Designing a nanobody against gamma-glutamylcyclotransferase

The target is a gamma-glutamylcyclotransferase from Planctomycetota, possibly a single domain of the full protein.

Target sequence: MKPLLAVYGLLRRGERLSGILRESRLLETTTLPGFDLYDLGDYPAAVPGTGGITVEVYELPGDSLLALLDEAEGVHEVPPLYRRERVGEWHLYLYARPLVGSPRIPSGDWLA

Starting nanobody sequence: QVQLVESGGGLVQAGGSLRLSCAASERSYLDLPMGWFRQAPGKEREFVAAIGVRGKRTDYADSVKGRFTISRDNNKNTISLQMNSLKPEDTAVYYCAARVSLAPSTRPEKYDHWGQGTQVTVSS

The site spans helices and loops of the target, combining the hydrophobic L10, L17, Y43 and A72 with the charged R16, D42 and E77. Both chains are numbered sequentially, without an antibody numbering scheme. All structures and shifts in binding here come from computation, not experiment.

1. How does the starting nanobody respond to L32I in CDR1? Prediction: Binding is expected to diminish sharply. L32 has no stable contact with the target, yet with isoleucine the complex cannot be modelled reliably. The contacts do not explain this, though branching at the beta carbon, next to the backbone, may disturb the loop. The starting design remains the running best.

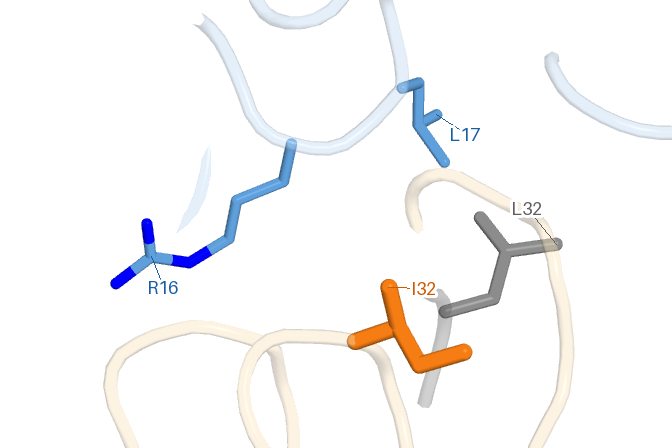
L32I beside target R16 and L17, with the old side chain in gray, the new one in orange and target residues in blue. Here and below, any dashes link polar atoms that lie close in one sampled model; the text follows the consensus of the predictions, so the two can differ.

2. What does V53M do in CDR2? Prediction: It is predicted to diminish binding greatly. V53 rests against target D42 and forms a backbone hydrogen bond to target R16. Methionine leaves no dependable binding arrangement, perhaps because its longer chain does not fit there. Valine stays.

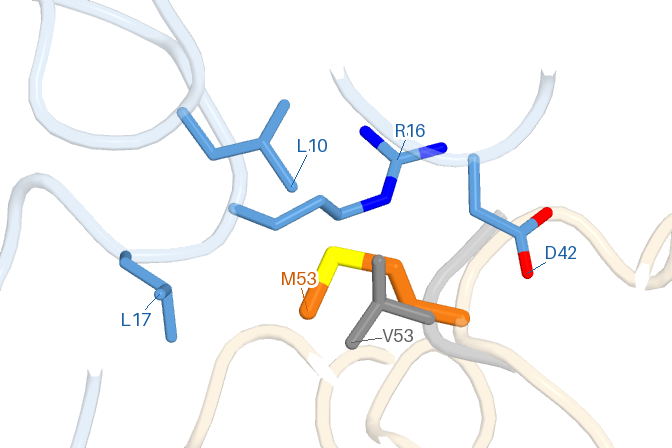
V53M with target L10, R16, L17 and D42.

3. What follows from reversing a CDR3 charge with R107E? Prediction: Computed binding is essentially unchanged. Neither arginine nor glutamate holds a contact with the target, which probably explains why charge matters little here. The mutation is not carried forward.

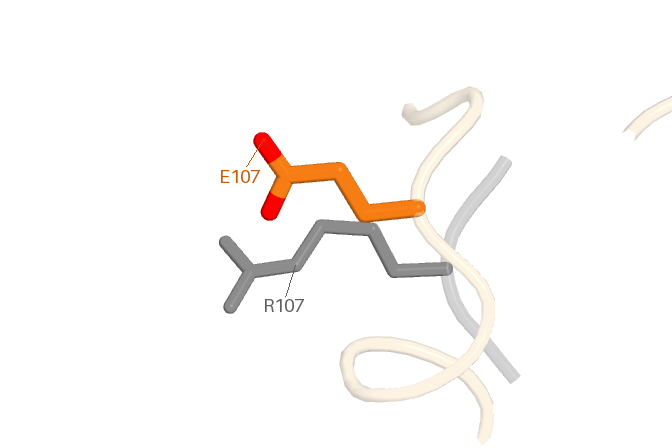
R107E, with no target residue near enough to be drawn.

4. How does a design with L32F in CDR1 fare? Prediction: This mutation is predicted to boost binding. Where leucine had no lasting contact, phenylalanine lies against target L17 and A72. Its ring plausibly covers this nonpolar patch well enough to outweigh the lost packing between framework N74 and target R16. The L32F design becomes the running best.

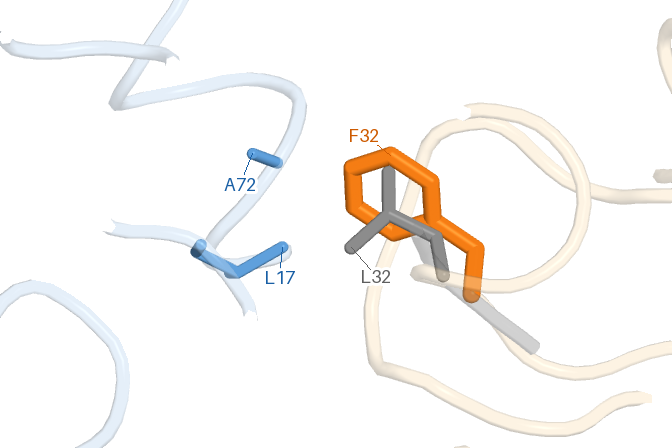
L32F with target L17 and A72.

5. What happens when L102K puts a charge in CDR3? Prediction: Modelled binding diminishes steeply. L102 nestles among target L10, L17 and Y43, and its backbone hydrogen-bonds to that of target A72. Lysine keeps most of this, adding a salt bridge to target E73 and contact with Y82, but leaves L10. Binder V53 also shifts its packing from target D42 to L10. Burying a charge may cost more than the salt bridge repays, and leucine stays.

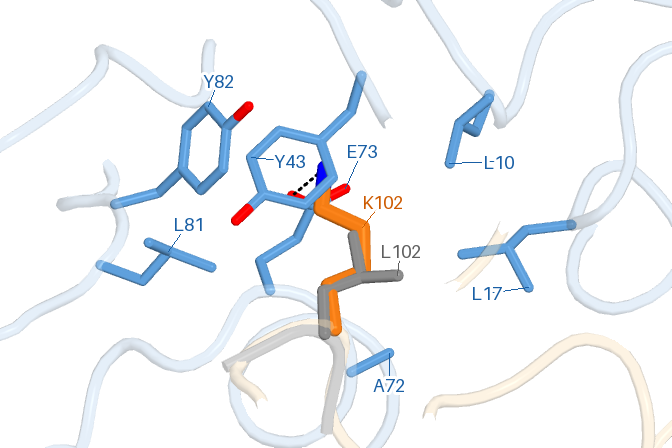
L102K among target L10, L17, Y43, A72, E73 and Y82.

6. What is the effect of F32V in CDR1? Prediction: It is predicted to diminish binding severely. The ring that met target L17 and A72 is gone, and no reliable complex emerges. Valine is beta-branched like isoleucine, supporting the idea that this shape suits the position poorly. F32 is retained.

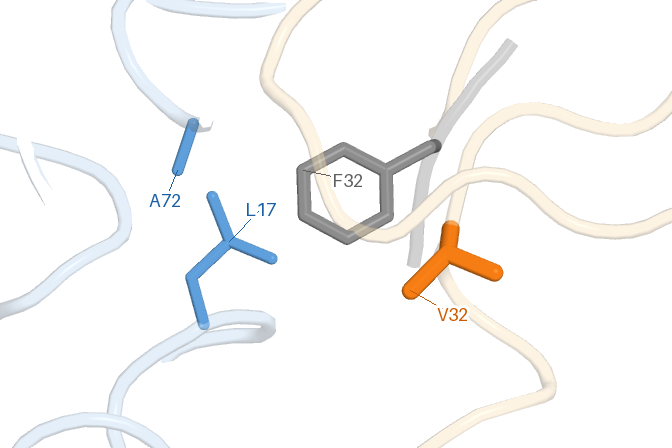
F32V with target L17 and A72.

7. How does G55K in CDR2 affect binding? Prediction: Binding is expected to diminish greatly. The G55 backbone hydrogen-bonds to target D42, whereas the lysine design cannot be placed with confidence. Lysine could complement an aspartate, but the loop may need a conformation that only glycine adopts easily. The running best keeps G55.

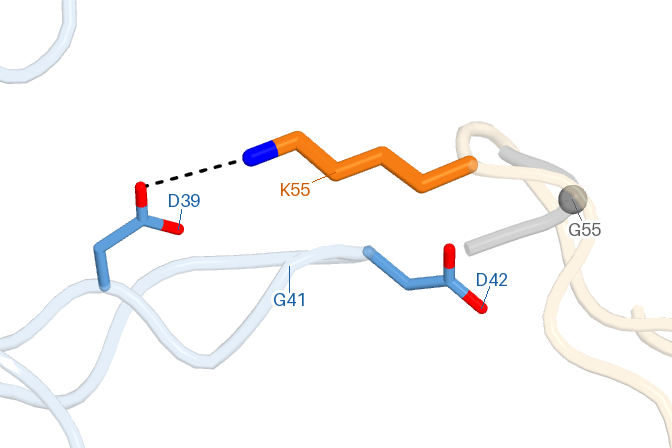
G55K with target D39, G41 and D42.

8. What comes of placing a ring in CDR3 with L102F? Prediction: The mutation is predicted to diminish binding markedly. Phenylalanine preserves leucine's contacts with target L10, L17, Y43 and A72 and also touches E73, while binder V53 gains a backbone hydrogen bond to target D42. These contacts do not account for the loss, though the ring may crowd the pocket. Leucine remains.

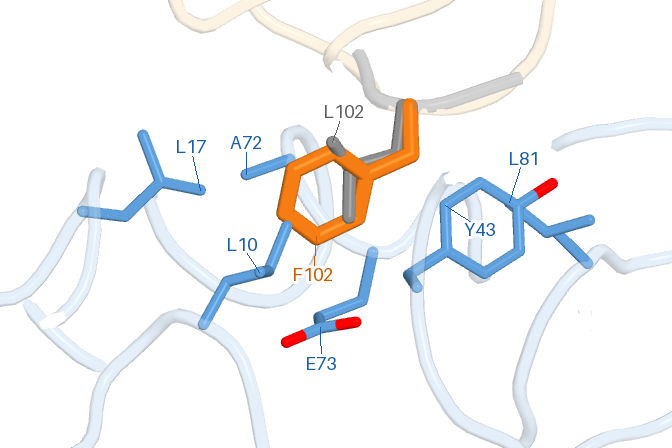
L102F among target L10, L17, Y43, A72 and E73.

9. Where does R99N in CDR3 leave the design? Prediction: Its computed binding is much diminished. R99 forms a salt bridge with target E77, while the shorter, neutral asparagine makes no persistent contact. Binder K110 pairs with E77 instead, and V53 gains a backbone hydrogen bond to target D42, but these apparently cannot compensate. R99 is kept.

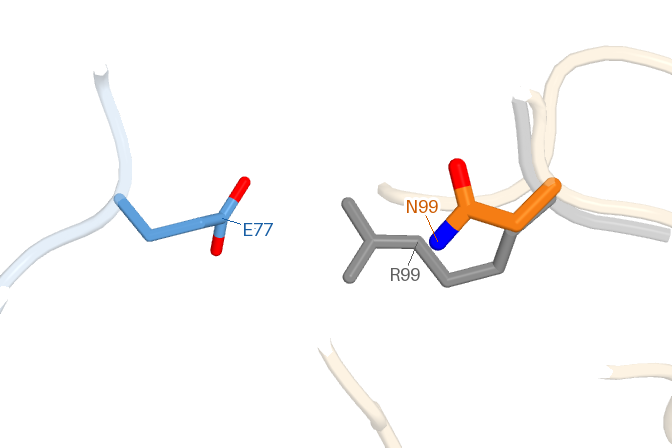
R99N with target E77.

10. How does L102Y in CDR3 compare with the running best? Prediction: Tyrosine is predicted to diminish binding drastically. Leucine's fit against target L10, L17 and Y43 gives way to an uncertain complex. A bulky ring with a polar hydroxyl probably suits this hydrophobic pocket badly. The mutation is dropped.

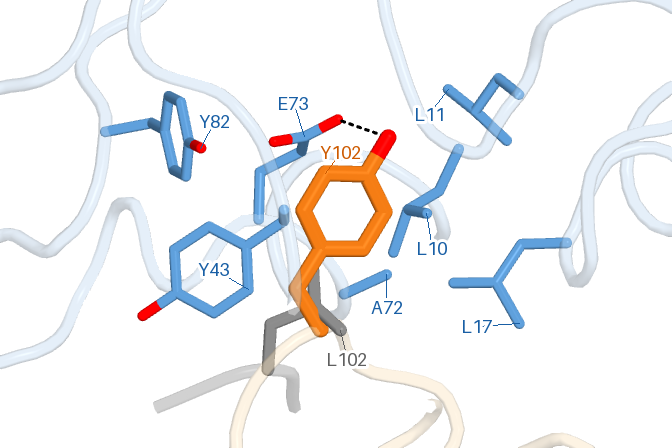
L102Y among target L10, L17, Y43, A72, E73 and Y82.

11. What does F32H do in CDR1? Prediction: Binding is expected to stay about level. Histidine loses the packing against target L17 and A72. Meanwhile, binder V53 gains a backbone hydrogen bond to target D42, and binder S101 switches its hydrogen bond from the target's E71 backbone to E77. These shifts may compensate, or a flat ring may itself help shape the loop. The running best keeps F32.

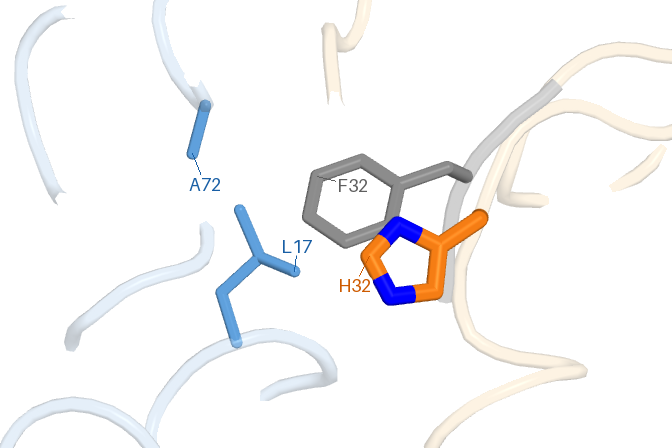
F32H with target L17 and A72.

12. What is the outcome of S101K in CDR3? Prediction: Modelled binding diminishes sharply. In the running best, S101 hydrogen-bonds to the backbone of target E71. With lysine no convincing complex forms, suggesting that a long, charged chain cannot replace a small hydroxyl so close to the target. Serine stays.

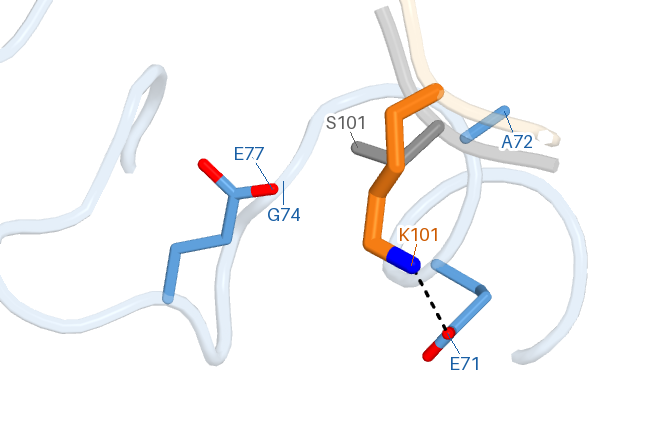
S101K with target E71, A72, G74 and E77.

13. How does the design respond to R54V in CDR2? Prediction: The mutation is predicted to diminish binding substantially. R54 hydrogen-bonds to the backbone of target G41, bonds through its own backbone to target D42, and lies against D42 and W110. Valine retains only the D42 packing. Binder K56 and R57 also lose contacts with D42, although V53 gains one, so arginine may help seat the whole loop. R54 remains.

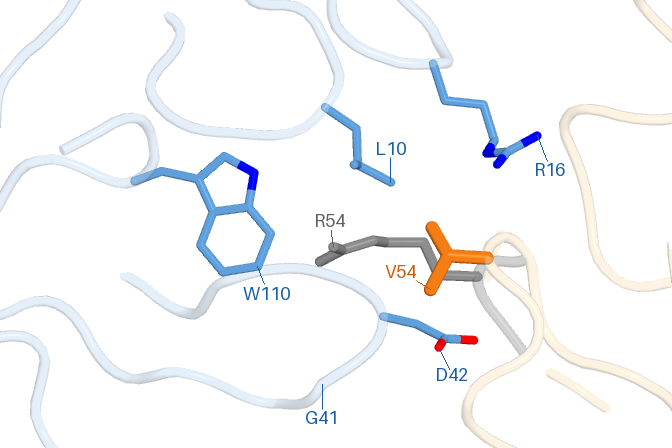
R54V with target G41, D42 and W110.

14. What happens with V53D in CDR2? Prediction: Binding is expected to diminish heavily. In the running best, V53 sits against target R16 and D42, but the aspartate design has no trustworthy placement. Repulsion from D42 and loss of nonpolar packing may outweigh any attraction to R16. Valine is retained.

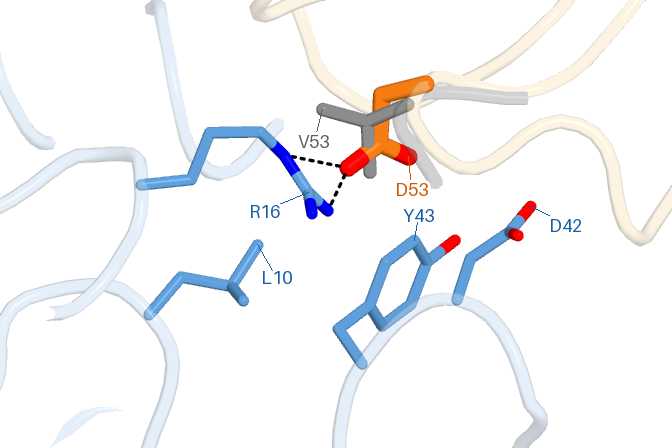
V53D with target L10, R16, D42 and Y43.

15. What follows from adding a hydroxyl to CDR2 with G52S? Prediction: Serine is predicted to boost binding. G52 only grazes target D42, whereas S52 hydrogen-bonds to it, and binder V53 now reaches target Y43. These gains appear to outweigh the loss of binder R54's packing with target W110 and binder R57's backbone bond to D42. G52S joins L32F in the running best.

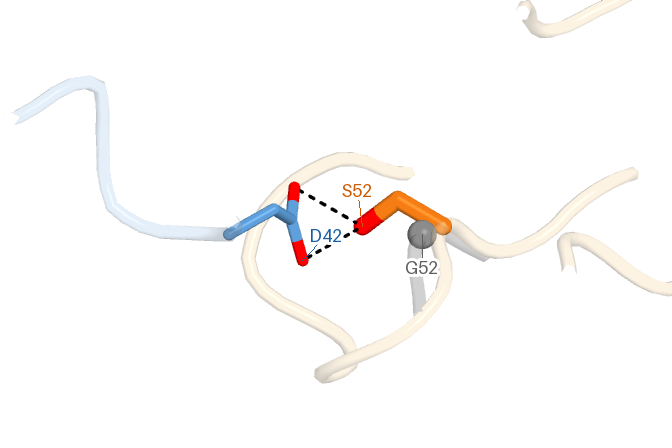
G52S with target D42.

16. How does L102K in CDR3 fare with S52 present? Prediction: It is predicted to diminish binding, though less severely than before. Lysine again gives up target L10 and forms a salt bridge with E73, this time touching both L81 and Y82. Binder V53 picks up target L10, while binder A103 loses L81. The charge still seems costly in this pocket, and leucine stays.

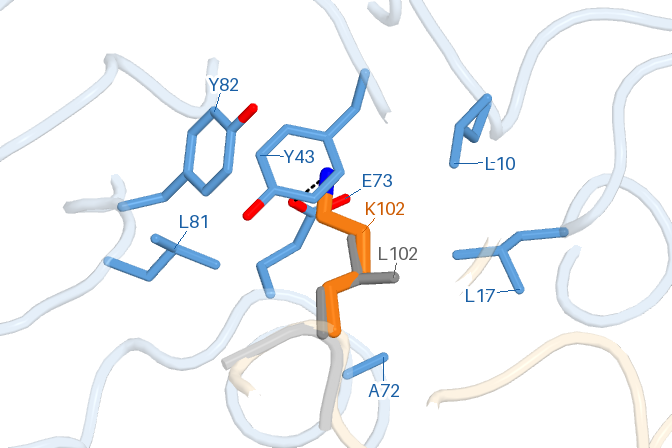
L102K among target L10, L17, Y43, E73, L81 and Y82.

The best design overall is L32F/G52S. Its interface is modelled with confidence, and the paired mutations are predicted to boost binding greatly over the start.

Final nanobody sequence: QVQLVESGGGLVQAGGSLRLSCAASERSYLDFPMGWFRQAPGKEREFVAAISVRGKRTDYADSVKGRFTISRDNNKNTISLQMNSLKPEDTAVYYCAARVSLAPSTRPEKYDHWGQGTQVTVSS

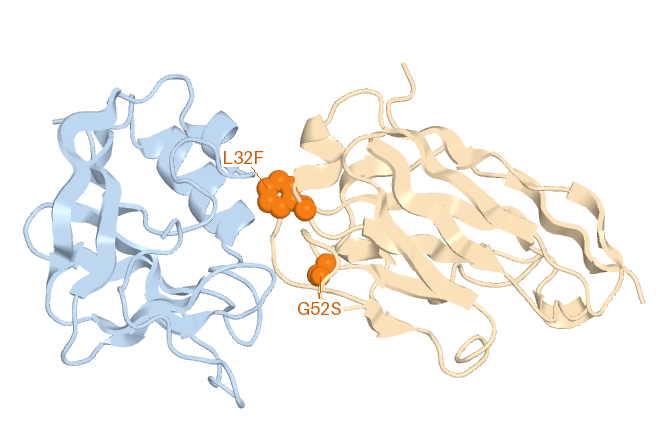
The whole final complex, with the target in pale blue, the binder in pale orange and the L32F/G52S side chains as orange spheres.

For this target, the predictions favor a CDR2 that surrounds target D42 with hydrogen bonds, using a small hydroxyl at binder position 52, compact nonpolar valine at 53, arginine at 54 and glycine at 55. On the hydrophobic surface they favor leucine at 102, against target L10, L17 and Y43, and a flat ring at 32, where phenylalanine covers target L17 and A72 and histidine does about as well without that contact. Nearby, they favor arginine at 99 to pair with target E77 and serine at 101 for the target's E71 backbone.

The predictions argue against beta-branched residues at 32, methionine or aspartate at 53, lysine at 55 or 101, short neutral replacements for R54 or R99, and lysine or aromatic rings at 102, even when these add contacts.